# Editing an antibody Fv against a Bacteroidota phage envelope protein

The starting design is an antibody Fv modelled against a phage envelope protein from Bacteroidota, possibly a single domain of it. All structures and outcomes here come from computed predictions of the interface, not from measurements.

Target: MFTLEQINEAHGKVKTGAGFPYFIKVIKALGVMRYEAYIKDGHIDYYGIHNHIVKASATYEPLVIANNVKKEKFKTELLAHQQGKTDFLTFIKMCAQVGIDKWVICMDKMTCTYYDQAGNEILVEDIPPV

Starting design: VH: QVQLVQSGAEVKKPGASVKVSCKAFGYTFTKYLIHWVRQAPGQGLEWVGWIFPGDGDTNYAQKFQGRVTMTRDTSISTAYMELSRLRSDDTAVYYCARVDKQYNTLSIWGQGTMVTVSS VL: DIQMTQSPSSVSASVGDRVTIACRASESIGYFLNWYQQRPGKAPQLLIYAASNLESGVPSRFSGSGSGTDFTLTINSLQPEDFATYYCQQNYSLPWTFGGGTKLEIK

Modelled complex:
């Protein structure tokens, strides 16, 4: 059963240039099936087989998630963030303002999916292979 | 191999302008932000701003707003930083650095350009 | 703006020593803390990112720890080439800000 220490150690062994796809590969090998990163406070839940869950604590003061989803604004701001134009806090605050509750990384599908608070799927992106 | 090569040292008088160049090698210039960071002699590092060469978008630290202009020429893979109305306290080494998209880190640095502002 | 405070401002140590450098943020920045090494007359070089991850090619004697507001860079077996100034930097929120630096002098 994987632990938070093993996940944190995987962060420490990641090579630059391919960091996120390689990090995904490493934690998948540890048995992580998916994880959910919450916009409200930055906590992360890692899921494995047999209902195994490892929780990473909140990393910032809680934000209010808007009830009204602004999908087109989200897509525009996500692109800007992926280009490196916005820092993490600016991106997270924008996500809260446009109604994004969490994103989910699915190891079987190699996807990142963004959800609103009601559980509606707002956007799906493929994670590039290593 | 990825590298950034900057223009040579400049000596300027107060009130003048300086334009520093940063030529990129070994990667797709239009896909990564270039940040500018300066260091006064014997002092720490200070963020000036960034440019995205793909569309020319910029973001400047408030301290430099109105005096700094960042541009690029994608045909020669070169970014520029121009600082106007120079003061003696603008004397510094000016660095360009490329961001790593994954962690938003400054992993590739130019060699620096010394700008000296003196009467 | 987020202020980054480093201590000590300088340290003298011998080859083989363990050296620890502290960095404090004026507000919580999670793990968005980087460390740079600057040798005399050279550009800064990224050493550690996301508080604890070594940049490619960085010797394993370097390590980073911490989250939130308090961070530490440790050099476990100081080598002559480690004579440099070390800067912490937050990339949590623009404008990005750097600590004042810690100059490491080897006895």
């Amino acid at each position: 059963m994987f632990t938070l220490e093993q996940i944190n150690e995987a962060h420490g062994k990641v090579k630059t240039g391919a960091g996120f796809p390689y990090f995904i590969k490493v934690i998948k090998a540890l048995g992580v099936m998916r994880y959910e990163a919450y916009i409200k406070d930055g906590h992360i839940d890692y899921y494995g087989i047999h209902n195994h869950i490892v929780k990473a604590s909140a990393t910032y003061e809680p934000l209010v998630i808007a009830n009204n989803v602004k999908k087109e604004k989200f897509k525009t701001e996500l692109l800007a963030h992926q280009q490196g134009k916005t820092d993490f806090l600016t991106f997270i605050k924008m996500c809260a303002q446009v109604g994004i509750d969490k994103w989910v990384i699915c190891m079987d599908k190699m996807t990142c999916t963004y959800y609103d608070q009601a559980g509606n799927e707002i956007l799906v992106e493929d994670i590039p292979p290593v | 191999q990825v590298q950034l090569v900057q223009s040579g040292a400049e000596v300027k008088k107060p009130g003048a302008s300086v334009k520093v160049s940063c030529k990129a090698f070994g990667y797709t210039f239009t896909k990564y932000l270039i940040h500018w960071v300066r260091q006064a002699p014997g002092q720490g590092l200070e963020w000036v701003g960034w440019i995205f060469p793909g569309d020319g978008d910029t973001n400047y630290a408030q301290k430099f707003q109105g005096r700094v202009t960042m541009t690029r020429d994608t045909s020669i893979s070169t970014a520029y930083m121009e600082l106007s109305r120079l003061r003696s306290d603008d004397t510094a080494v000016y660095y360009c650095a490329r961001v790593d998209k994954q962690y938003n880190t400054l992993s590739i640095w130019g060699q620096g350009t010394m700008v000296t502002v003196s009467s | 703006d987020i202020q980054m405070t480093q201590s000590p401002s300088s340290v003298s140590a011998s080859v083989g020593d363990r050296v620890t450098i502290a960095c404090r943020a004026s507000e919580s920045i999670g793990y968005f803390l980087n460390w740079y090494q600057q040798r005399p007359g050279k550009a800064p070089q990224l050493l550690i990112y996301a508080a604890s991850n070594l940049e490619s090619g960085v010797p394993s004697r370097f390590s980073g720890s911490g989250s939130g507001t308090d961070f530490t860079l440790t050099i476990n077996s100081l080598q002559p080439e480690d004579f440099a100034t070390y800067y912490c930097q937050q990339n949590y929120s623009l404008p990005w800000t750097f600590g004042g630096g810690t100059k490491l002098e080897i006895k």

Numbering is sequential along each chain, and binder residues are marked VH or VL.

VH gathers around target K85: VH L33, W50 and F52 lie against it, while VH D55 and D57 form salt bridges with it. VL covers the adjoining stretch, with VL F32 against target F88, VL Y92 against target F88 and L89, and the VL L94 backbone hydrogen-bonded to target D87. On a separate target loop, G19 meets VH Q102 and T16 meets VL Y49. Each round edits the incumbent, the best design so far.

## Round 1: VH V99L

VH V99, in CDR-H3, has no lasting contact with the target. With leucine in its place, the design is a better predicted binder and becomes the incumbent. VH L99 rests against target G84. The extra carbon probably lets it reach the backbone that glycine leaves exposed.

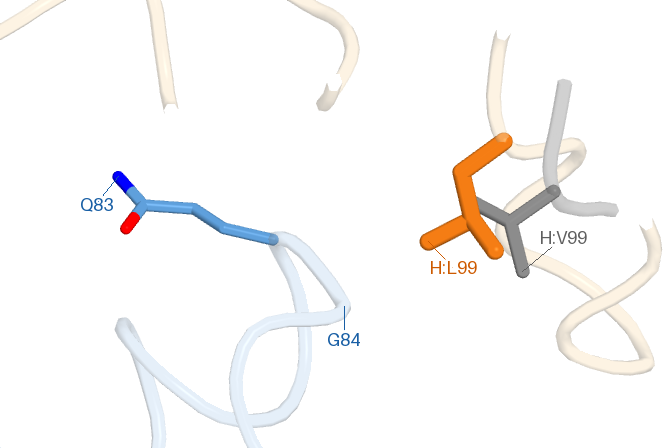
VH V99L beside target Q83 and G84, with the old side chain gray, the new one orange and target residues blue. Only one of the repeated predictions is pictured each time, with dashes for its possible hydrogen bonds; the text follows the consensus of the predictions, so the two can differ.

## Round 2: VL G30I

This edit puts a branched side chain on a CDR-L1 glycine that does not consistently touch the target. The predicted effect is positive, and the edit is carried forward. VL I30 now meets target T59, suggesting that it buries a little more surface at the edge of the site.

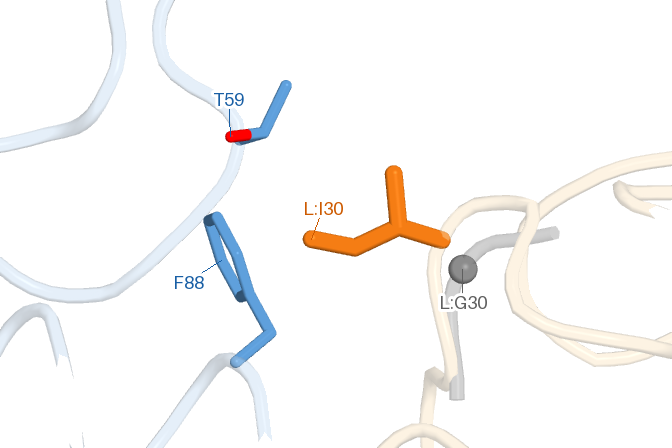
VL G30I with target T59 and F88.

## Round 3: VH Y103P

Proline replaces the CDR-H3 tyrosine that leans on target V14. The predicted effect is neutral, so the incumbent stays. VH P103 only grazes target K15 and T16, while VL I30 gains contact with target F88. That gain may offset the loss of the ring.

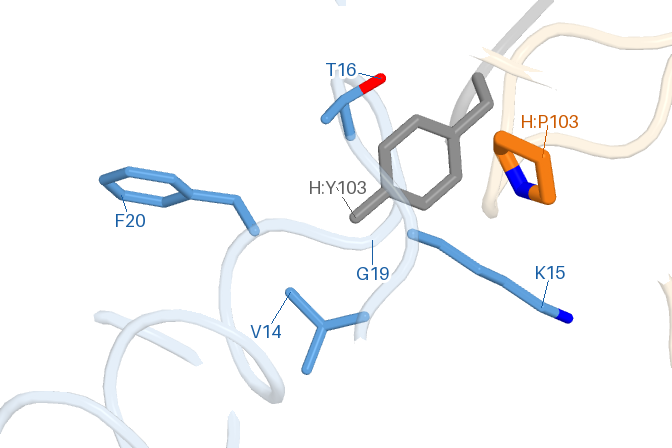
VH Y103P among target V14, K15, T16, G19 and F20.

## Round 4: VH Y103H

The same tyrosine, still against target V14, becomes the smaller, more polar histidine. Predicted binding is essentially unchanged, and tyrosine remains. VH H103 skims target G17 and G19. Elsewhere, VL I30 picks up target F88 and VL N53 hydrogen-bonds to the target V14 backbone, but VH K101 loses target Q83. Taken with the proline result, this suggests that the tyrosine's contact is dispensable.

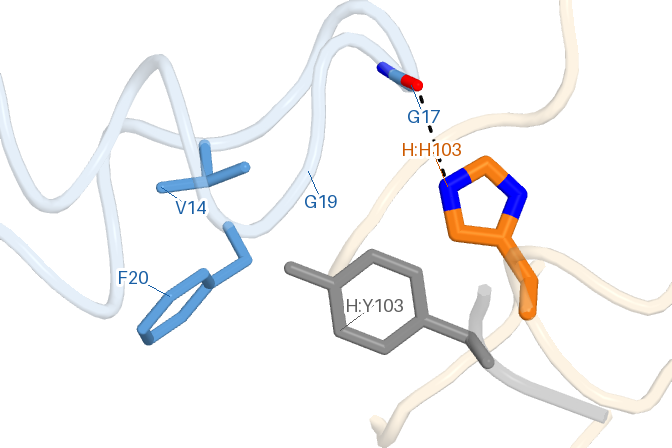
VH Y103H near target V14, G17, G19 and F20.

## Round 5: VH L33I

In CDR-H1, VH L33 sits against target G84 and K85. Isoleucine keeps its size but moves the branch closer to the backbone. The variant is neither a better nor a poorer predicted binder and is set aside. VH I33 touches the same residues, so either aliphatic shape seems to fit.

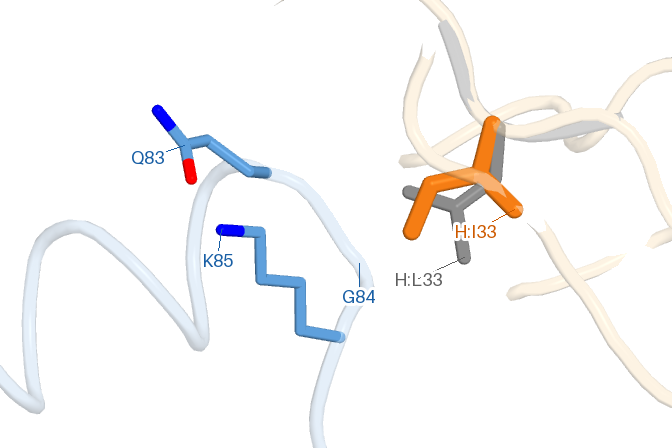
VH L33I beside target Q83, G84 and K85.

## Round 6: VH N104Q

VH N104, in CDR-H3, only brushes target G84 and T86. Lengthening it to glutamine has a positive predicted effect, and this variant takes over as the incumbent. VH Q104 forms a hydrogen bond with the target T86 backbone. The added methylene likely brings the amide within bonding distance.

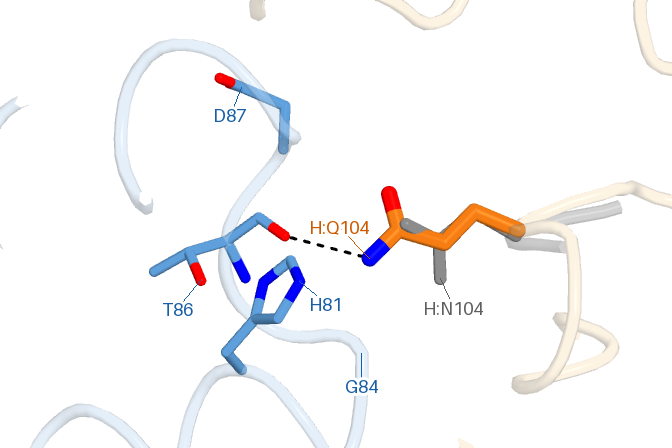
VH N104Q with target H81, G84, T86 and D87.

## Round 7: VL N53Y

Tyrosine replaces a CDR-L2 asparagine that touches target G12 and hydrogen-bonds to its backbone. The predicted effect is neutral, and the edit is not kept. VL Y53 lies along target H11 and G12 and bonds to the backbone of target N8 instead. This looks like an even trade of hydrogen bonds, with little gained from the ring.

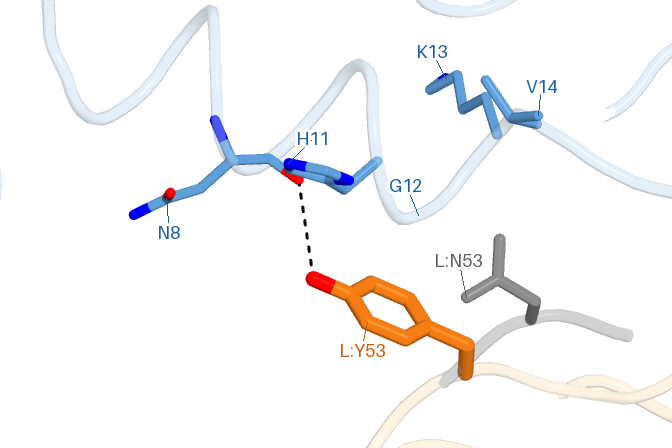
VL N53Y alongside target N8, H11, G12, K13 and V14.

## Round 8: VH L33H

The leucine against target G84 and K85 now becomes histidine. This variant is a far poorer predicted binder, and the incumbent stands. It cannot be placed reliably on the target, so its contacts are unknown. Since isoleucine is tolerated, a plausible inference is that a rigid, polar ring suits this space much less than an aliphatic side chain does.

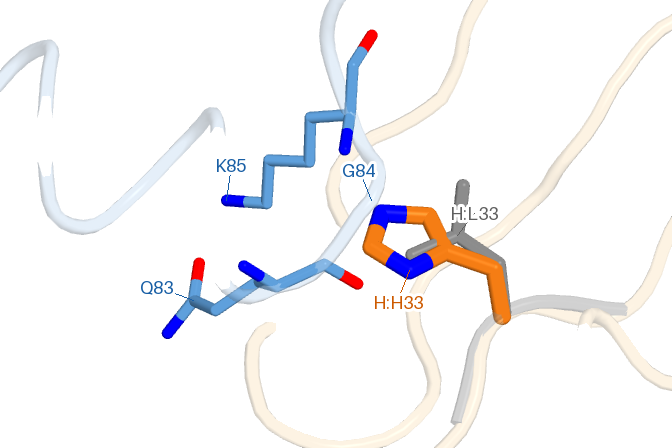
VH L33H laid onto the earlier design's pose, with target Q83, G84 and K85.

## Round 9: VL L94H

VL L94, in CDR-L3, holds target D87 through a backbone hydrogen bond. Swapping in histidine leaves predicted binding about level, so leucine stays. VL H94 retains the backbone bond, adds another hydrogen bond to target D87 and rests against it. The cost of taking these polar groups out of water may cancel the benefit.

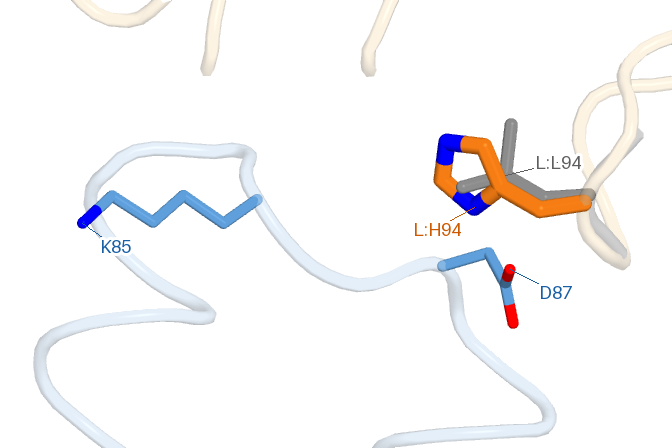
VL L94H next to target K85 and D87.

## Round 10: VL F32I

The CDR-L1 phenylalanine that contacts target F88 is changed to isoleucine. The predicted effect is negative, and the edit is dropped. VL I32 still reaches target F88, but VH Q104 loses its bond to the target T86 backbone. VH Y103 gains contact with target G17 and a hydrogen bond to the target G19 backbone, apparently too little to compensate. The aromatic ring may both match target F88 better and help position CDR-H3.

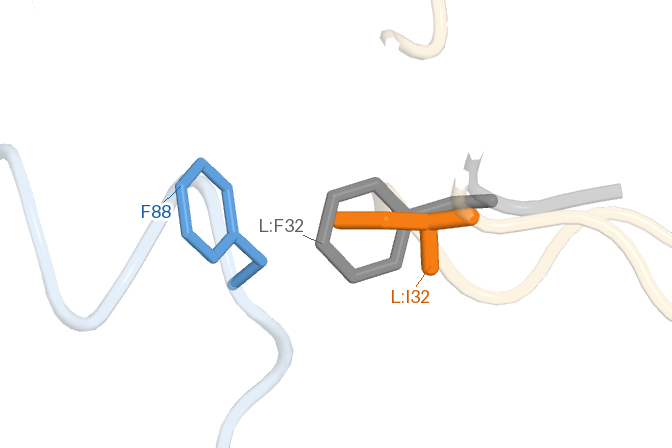
VL F32I with target F88.

## Round 11: VH D57W

VH D57, in CDR-H2, lies against target K85 and forms a salt bridge with it. Tryptophan here makes a poorer predicted binder, so aspartate is retained. VH W57 has only glancing contact with the lysine. The lost charge pairing is the likely cause, and the bulky neutral ring offers little in return.

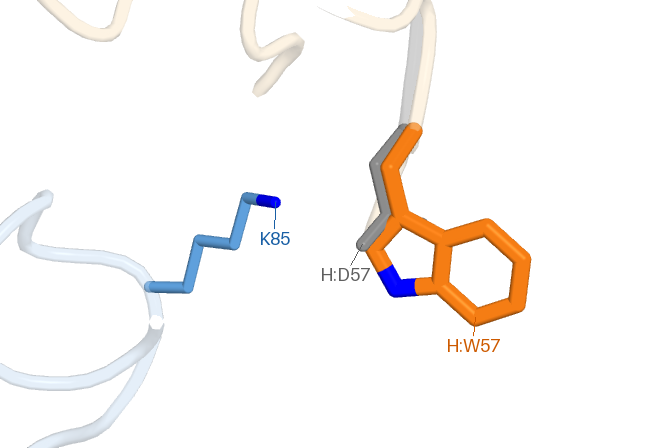
VH D57W with target K85.

## Round 12: VH Q104L

Leucine replaces the CDR-H3 glutamine bonded to the target T86 backbone. The result is a poorer predicted binder, leaving the incumbent in place. VH L104 settles against target G84, but its side chain cannot form hydrogen bonds. With asparagine and leucine both trailing glutamine, the position appears to need reach and polarity together.

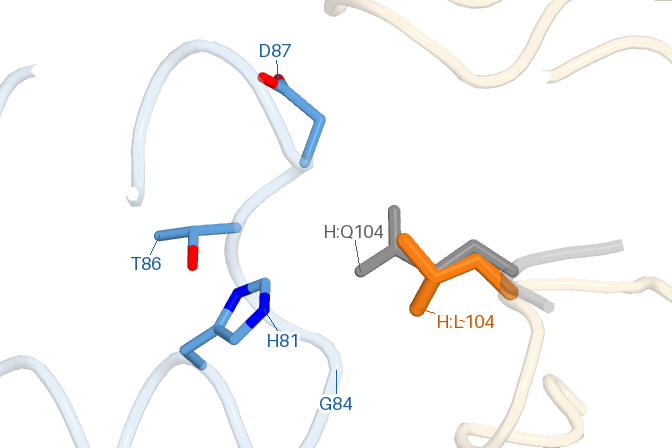
VH Q104L among target H81, G84, T86 and D87.

## Round 13: VH D100S

This edit removes a negative charge from CDR-H3, at a residue with no persistent target contact in the incumbent. Its predicted effect is neutral, and it is not adopted. VH S100 also stays clear of the target, although VL Y49 gains a hydrogen bond to the target T16 backbone. The charge seems to matter little in this setting.

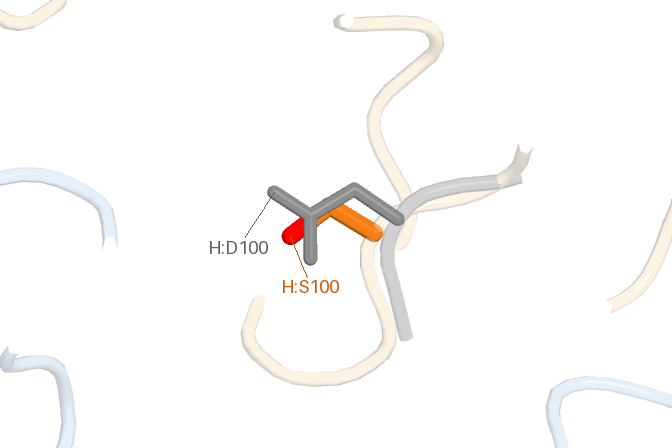
VH D100S, with no target residue close enough to be drawn.

## Round 14: VH F52V

VH F52, in CDR-H2, spans target Q83 and K85. Shrinking it to valine has a negative predicted effect, and phenylalanine stays. VH V52 keeps target K85 but no longer reaches Q83, and VH L33 loses its contacts with target G84 and K85. The large ring probably helps seat this target loop against neighbouring binder residues.

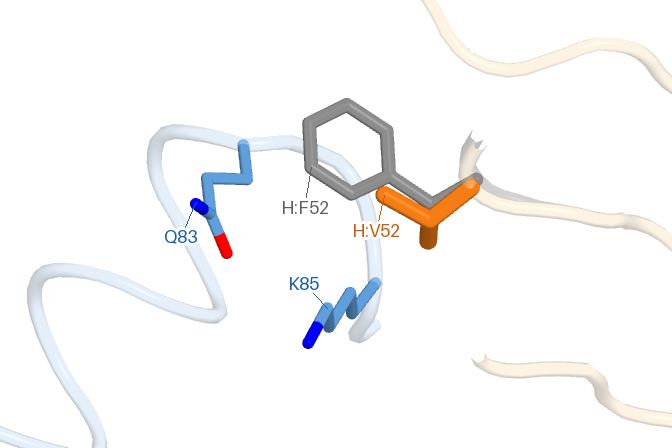
VH F52V beside target Q83 and K85.

## Round 15: VL Y31K

Lysine replaces a CDR-L1 tyrosine that has no stable contact with the target. The variant is a better predicted binder and becomes the incumbent. VL K31 makes no lasting contact either, but VL E55 gains a hydrogen bond to target T16. The benefit may be indirect, and the contacts do not show how the lysine brings it about.

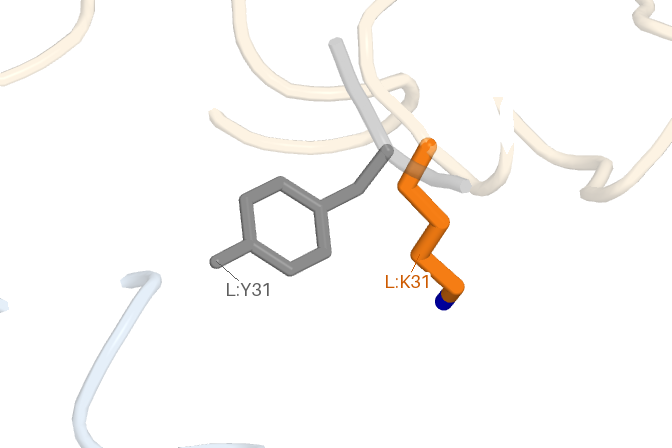
VL Y31K, with no target residue near enough to be drawn.

## The final design

The best design overall carries VH V99L/N104Q and VL G30I/Y31K. It is a far better predicted binder than the starting design, and its interface is modelled with confidence.

Final design: VH: QVQLVQSGAEVKKPGASVKVSCKAFGYTFTKYLIHWVRQAPGQGLEWVGWIFPGDGDTNYAQKFQGRVTMTRDTSISTAYMELSRLRSDDTAVYYCARLDKQYQTLSIWGQGTMVTVSS VL: DIQMTQSPSSVSASVGDRVTIACRASESIIKFLNWYQQRPGKAPQLLIYAASNLESGVPSRFSGSGSGTDFTLTINSLQPEDFATYYCQQNYSLPWTFGGGTKLEIK

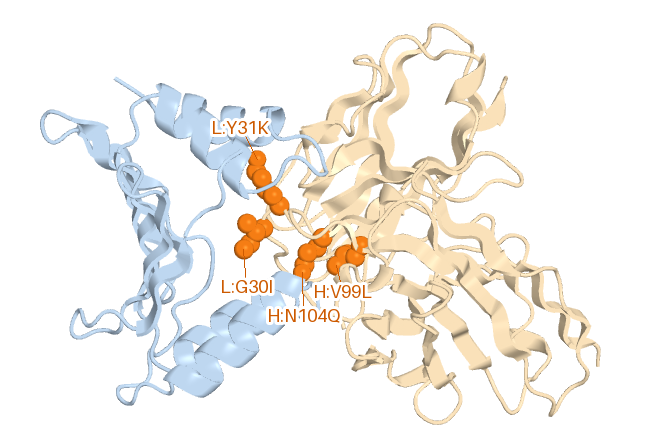
The whole final complex, with the target pale blue, the binder pale orange and side chains that differ from the start as orange spheres.

## What this target wants from a binder

The predictions favor a close fit along target Q83 to L89. Around target K85, that means acidic side chains at VH 55 and 57, aromatic rings at VH 50 and 52, and leucine or isoleucine at VH 33. The case for VH W50 and D55 rests on contacts alone, since neither is edited. The nearby target backbone is best served by leucine at VH 99, against G84, and glutamine at VH 104, bonded to T86.

At target F88 and L89, the modelled cover is hydrophobic: aromatic VL F32 and Y92, plus VL I30, which spans target T59 and F88 in the final design. Lysine is favored over tyrosine at VL 31, for unclear reasons. The region from target G12 to F20 looks more forgiving, as the edits tried at VH 100, VH 103 and VL 53 are neutral. VL 94, which holds target D87 through its backbone, accepts leucine or histidine.

The predictions weigh most heavily against histidine at VH 33. They also disfavor trading the rings at VH 52 or VL 32 for smaller branched side chains, and replacing the salt bridge at VH 57 or the hydrogen bond at VH 104 with hydrophobic bulk.